# Design review: a minibinder for a Flavobacteriales AAA domain-containing protein

The target was an AAA domain-containing protein from Flavobacteriales.

Target sequence: MKKAIIIKGKQHAGKSTTIREVCKRLNPQKIYILNTDEKKLEQEKIEKICNNIYLISVKDKWILVFAGSPTELKINISFAIEVCIELEIDISFMLVSTRSFERKKNFNTYEKLKDKGYNIIDTILINKIEQENFEETEEWEERIEKIINTIKQNLNI

Starting binder: MEYTVENLKKVVLKILNSKEALENFGPEGQKILQKFFNALAKDERVKDEADFAYFADLMADLEEALVNQDKEGAREAIRKIEEAYEKVLAQ

All structures and binding effects described here were computed, and none was measured.

## The target's Lys105 loop and the salt bridges

Introduced into the starting binder, A41P+F52V was a predicted setback for binding. In binder helix 4, Phe52 had rested against the target's Arg103, Lys104 and Lys105, whereas the smaller valine reached only Lys105. Pro41 made fuller contact with Lys105 than alanine had, but elsewhere helix 3 lost its links to target Asn108, Tyr110 and Glu111. Either the missing ring or a proline straining the helix could have been responsible. The starting binder remained the template, the best design so far on which each variant was built.

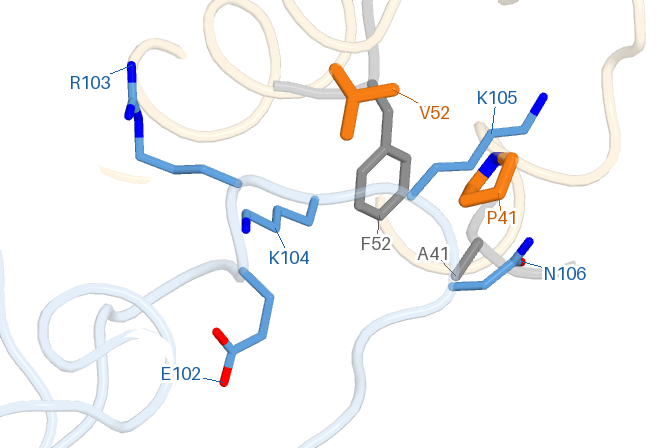
A41P+F52V beside target Glu102 through Asn106, with old side chains in gray, new ones in orange and target residues in blue. Here and below, any dashes link polar atoms that lie close in one sampled model; the text counts only contacts that most of the models share.

The short verdict on K42H+E63I was far worse predicted binding. The binder's Lys42 had formed a salt bridge with target Glu111, while its Glu63 had paired with target Lys8, hydrogen-bonded to Ser100 and touched Phe101. The variant could not be placed reliably on the target. Removing two charge pairs at once may have been too costly, but the share of each was unknown.

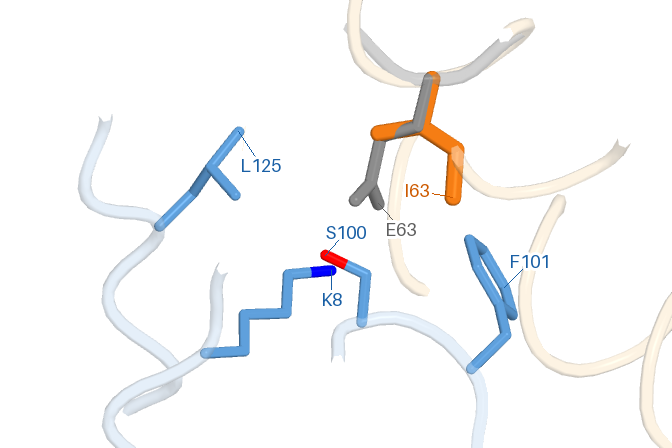
E63I near target Lys8, Ser100, Phe101 and Leu125, with the variant overlaid on the template's pose.

In terms of predicted binding, K42E+E64K was a large step backward from the template. Both replacements reversed a charge in a salt bridge, binder Lys42 having paired with target Glu111 and binder Glu64 with target Lys10. No dependable complex emerged, plausibly because the old arrangement would have set like charges against each other at both sites.

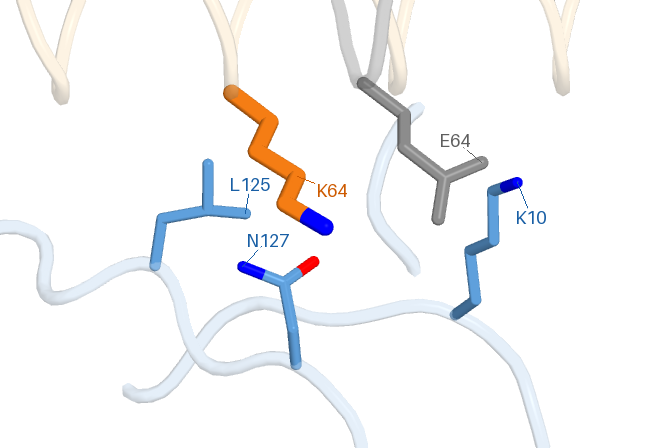
E64K with target Lys10, Leu125 and Asn127.

The modelled grip of the E63A+N68W variant loosened sharply. Alanine could offer none of the polar bonds from binder Glu63 to target Lys8 and Ser100, and a bulky tryptophan replaced an asparagine that had only grazed target Asn127. With the binder's placement uncertain, lost bonds could not be distinguished from added crowding.

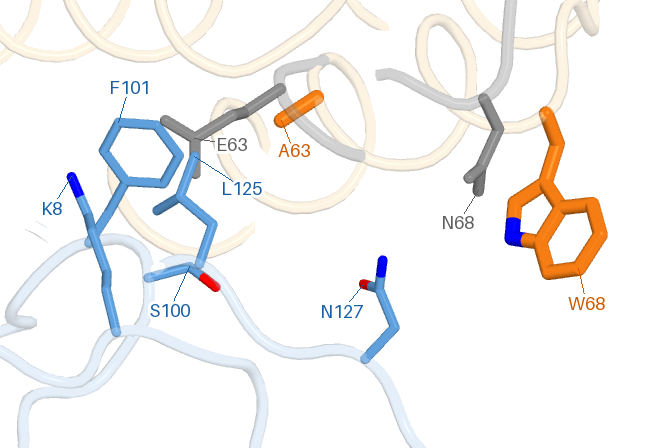
E63A+N68W among target Lys8, Ser100, Phe101, Leu125 and Asn127.

Made in the same template, V46T+D57V set predicted binding back. Thr46, in a binder loop, kept valine's backbone hydrogen bond to target Lys105 and added another hydrogen bond to that residue. Val57, however, only brushed target Arg103, with which the aspartate had formed a salt bridge, and hydrogen bonds to target Lys8 and Ser100 also disappeared. These losses probably outweighed the gains at Lys105.

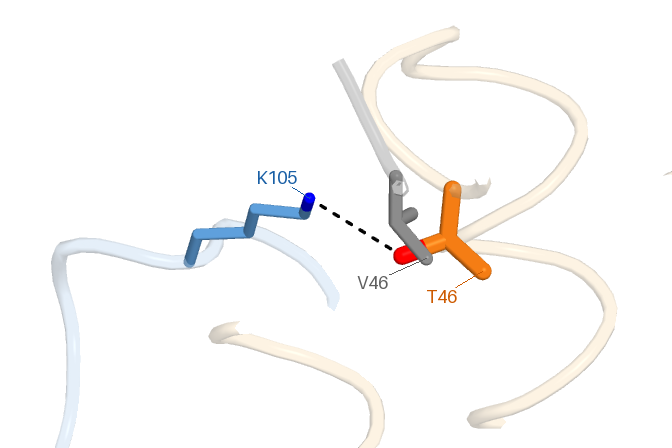
V46T next to target Lys105.

## Binder helix 4 and the adjoining loop

Summed up briefly, D57G+E64V was predicted to be much worse. Glycine gave up the salt bridge to target Arg103, and Val64 lay against target Leu125 and Asn127 where the glutamate had paired with Lys10. The binder shifted, and although its Glu49 took over the pairing with Arg103, helix 3 lost contacts with target Lys8, Asn108 and Tyr110. Glycine's flexibility may also have weakened helix 4.

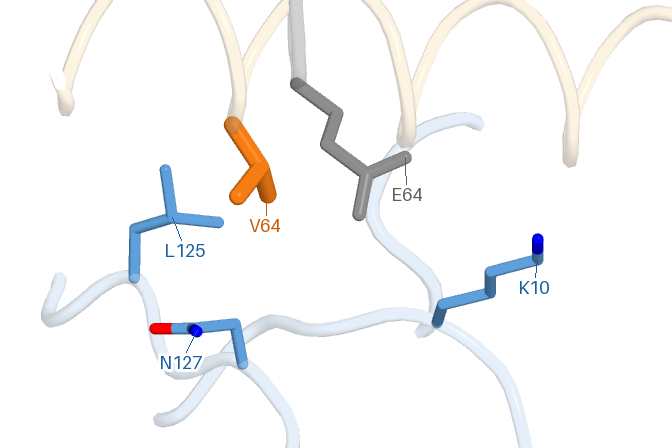
E64V alongside target Lys10, Leu125 and Asn127.

For computed binding, V46I+F52G fell far behind the template. Binder Val46 had bonded to target Lys105 through the backbone, which isoleucine could in principle still do. Glycine, by contrast, removed the whole ring that had covered target Arg103 through Lys105. That seemed the likelier cause, although there was no trustworthy complex in which to check it.

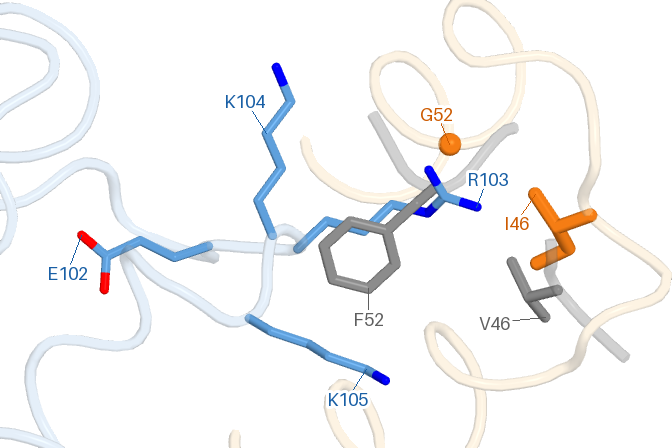
V46I+F52G beside target Glu102, Arg103, Lys104 and Lys105.

The predicted hold of the E63Y+E64G variant weakened greatly. The binder's adjacent glutamates had paired with target Lys8 and Lys10, and neither tyrosine nor glycine supplied a negative charge. The binding geometry was left unresolved, so lost charge pairing, tyrosine's bulk and a less stable helix all remained possible explanations.

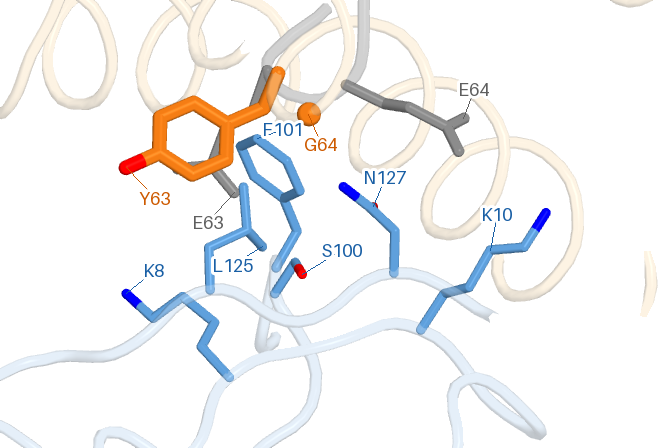
E63Y+E64G with target Lys8, Lys10, Phe101 and Leu125.

Introduced into the template, M59E+N68S was a major setback for predicted binding. Binder Met59 had leaned on the ring of target Phe101, while binder Asn68 had scarcely reached Asn127 on the target. The variant found no convincing placement. Burying a charge beside a nonpolar ring is generally costly, which made Glu59 the stronger suspect.

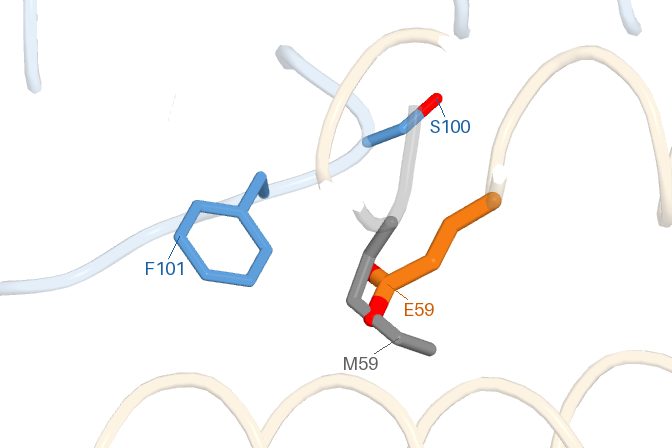
M59E near target Ser100 and Phe101.

Put simply, the prediction for E49F+A53V was far worse. Binder Ala53 had sat against target Arg103, with binder Glu49 at the fringe of the same residue. A branched valine may have crowded the arginine, and phenylalanine removed a nearby complementary charge, but the modelled complex was too uncertain to show either effect.

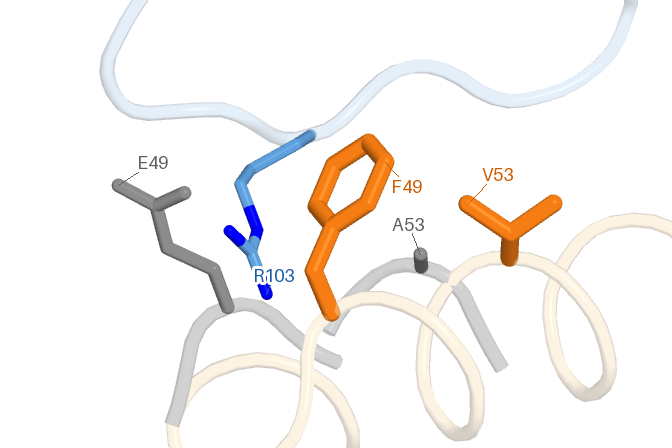
E49F+A53V around target Arg103.

## Binder helix 3 and its neighbours on helix 4

In predicted binding, F37T+A53Y was a long step back from the template. Binder Phe37 had met target Phe101, and the small Ala53 had fitted against target Arg103. No reliable arrangement was found for the variant. Threonine may have left Phe101 poorly covered, while tyrosine may have needed more room than the target loop allowed.

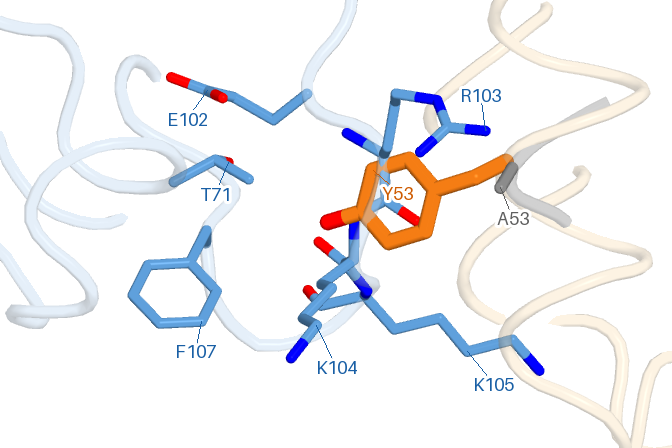
A53Y near target Glu102 through Lys105 and Phe107, with the variant overlaid on the template's pose.

The modelled grip of the P27H+F37H variant tightened. Binder Pro27 had made no lasting contact, but His27 lay along target Ile120, Ile121 and Asp122, hydrogen-bonding to the backbone of Ile120 and to both backbone and side chain of Thr123. His37 preserved the contact with target Phe101 and added a hydrogen bond to the Glu102 backbone. Histidine's combination of a flat ring and polar nitrogens appeared to suit both sites, although neither was tested alone and hydrogen bonds to target Lys8 and Ser100 were lost. This variant became the template.

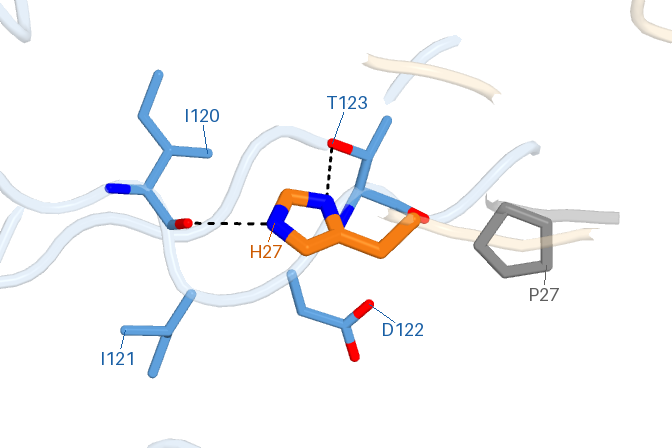
P27H beside target Ile120, Ile121, Asp122 and Thr123.

Added to this new template, K31L+E63I was a predicted improvement for binding. Leu31 settled against target Tyr110, which lysine had only skimmed. Ile63 gave up the salt bridge to target Lys8 but kept Phe101 and reached Leu125, a nonpolar pair suited to its side chain. Hydrogen bonds to target Thr123 and Asn127 appeared elsewhere, and both replacements were carried forward.

E63I had fared very badly alongside K42H, so the contrast suggested that binder Glu63 was dispensable in some settings. Keeping Lys42, adding Leu31 or having His27 and His37 in place could each have made the difference.

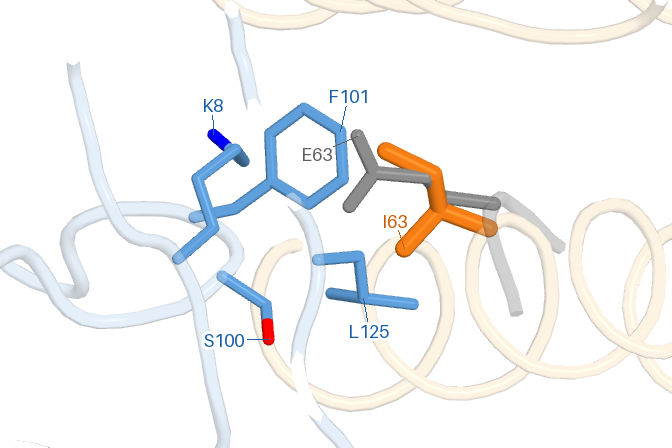
E63I among target Lys8, Ser100, Phe101 and Leu125.

The computed verdict on Q34R+A41V was much worse. Binder Gln34 had nestled against target Phe101 and Tyr110, while binder Ala41 had hardly met Lys105 on the target. The variant had no well-defined bound position. A longer, charged arginine may have fitted poorly by those rings, or valine may have disturbed helix 3.

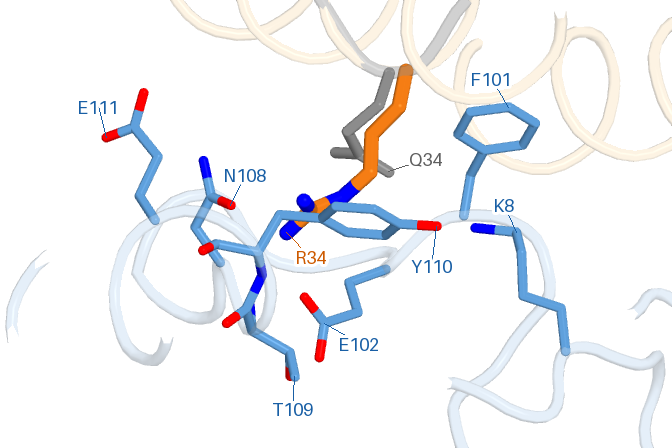
Q34R near target Lys8, Phe101, Asn108 and Tyr110, with the variant overlaid on the template's pose.

As for predicted binding, L31V+D57I dropped far below the template. The shorter Val31 no longer held target Tyr110, and Ile57 lost the salt bridge to target Arg103 without finding another stable partner. Contacts from binder Leu33 to target Phe101 and from binder Glu49 to target Lys105 also went. Both reach at position 31 and charge at position 57 may have mattered.

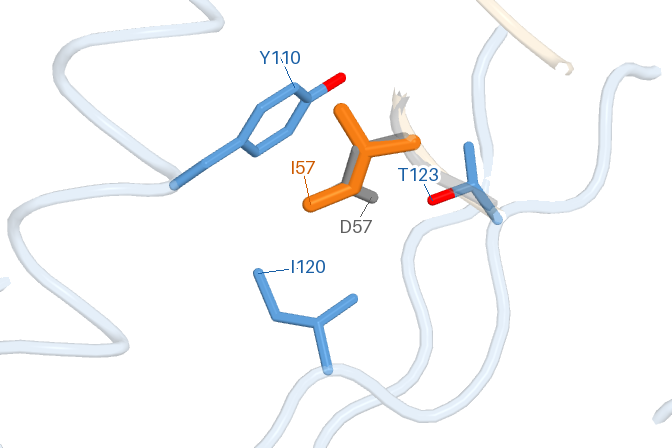
D57I with target Tyr110, Ile120 and Thr123, the earlier binder being overlaid on the variant's pose.

The predicted hold of the Q30M+A84H variant grew firmer. Binder Gln30 had touched target Thr123 and hydrogen-bonded to its backbone. Methionine surrendered that bond but spanned Thr123 and Leu125, plausibly a good use of a flexible nonpolar chain on this strand. The binder's Leu33 and Asn68 lost their links to target Phe101 and Asn127. Position 84, in binder helix 5, had no consistent target contact before or after, so Met30 was the likelier contributor, though an indirect effect of His84 could not be excluded. Both joined the template.

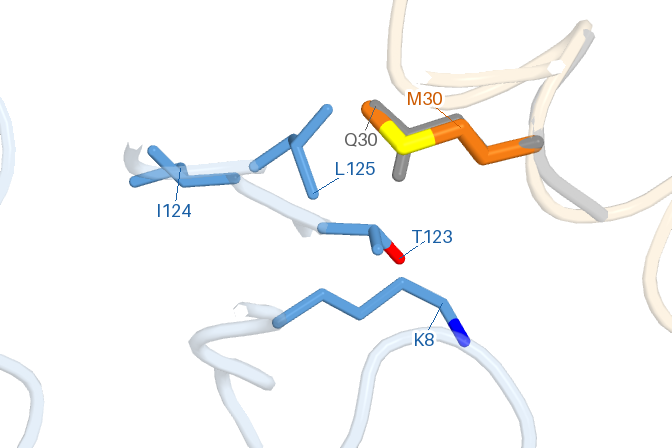
Q30M beside target Lys8, Thr123, Ile124 and Leu125.

Introduced into that binder, M30T+F52E was a severe setback for predicted binding. Thr30 touched target Lys8 and Thr123 but no longer reached Leu125. Glu52 formed a salt bridge with target Lys105 in place of phenylalanine's broad contact with Arg103 through Lys105, and binder His37 lost its bond to the target's Glu102 backbone. A complementary charge seemed a poor substitute for a ring lying across these long side chains, though Thr30 may have shared the blame. The template was kept.

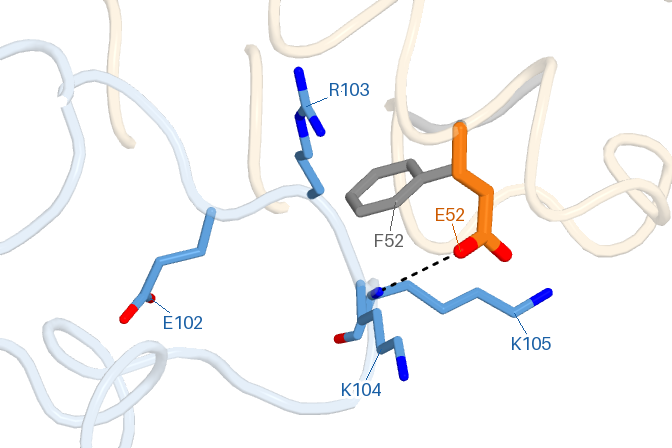
F52E with target Glu102, Arg103, Lys104 and Lys105.

## The interface as a whole

The best design carried P27H+Q30M+K31L+F37H+E63I+A84H. It was predicted to bind far better than the starting binder, and its interface was modelled with confidence.

Final binder: MEYTVENLKKVVLKILNSKEALENFGHEGMLILQKFHNALAKDERVKDEADFAYFADLMADLIEALVNQDKEGAREAIRKIEEHYEKVLAQ

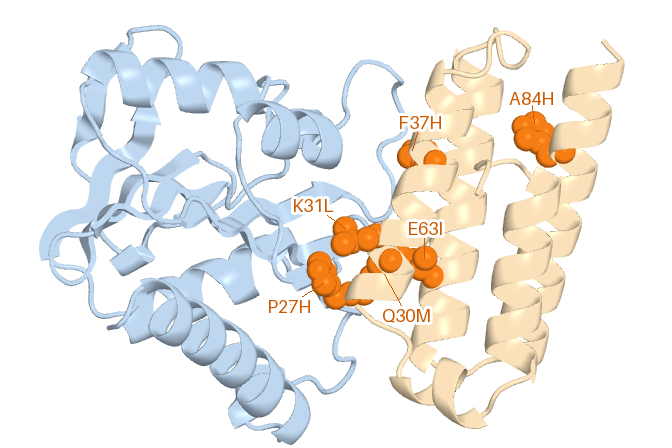
The final complex, with the target in pale blue, the binder in pale orange and side chains that differ from the start as orange spheres.

Because replacements always came in pairs, preferences at single positions remained inferences. The predictions favored a largely nonpolar centre, with binder Gln34, His37, Ala56, Met59 and Ile63 around target Phe101, binder Met30, Ile63 and Val67 on target Leu125, and binder Leu31 long enough to reach target Tyr110. They also favored rings able to hydrogen-bond to the target backbone, with His27 along Ile120 through Thr123 and His37 at Glu102.

Against the target's Arg103 to Lys105 loop, the favored binder kept an aromatic Phe52, a small Ala53, an acidic Asp57 and the backbone bond at Val46. Elsewhere, its Asp61 and Glu64 paired with target Lys10, its Lys42 paired with target Glu111, and its Asn38 hydrogen-bonded to target Asn108.

The predictions disfavored variants that removed the ring at binder position 52, enlarged position 53, put a charge at 34 or 59, or introduced glycine or proline at the helical contact positions tried. Every variant that removed or reversed the charge at 42, 57 or 64 also lost ground. Only the salt bridge at position 63 was given up in an improved design, where isoleucine supplied nonpolar contact and helix 3 had gained contacts of its own.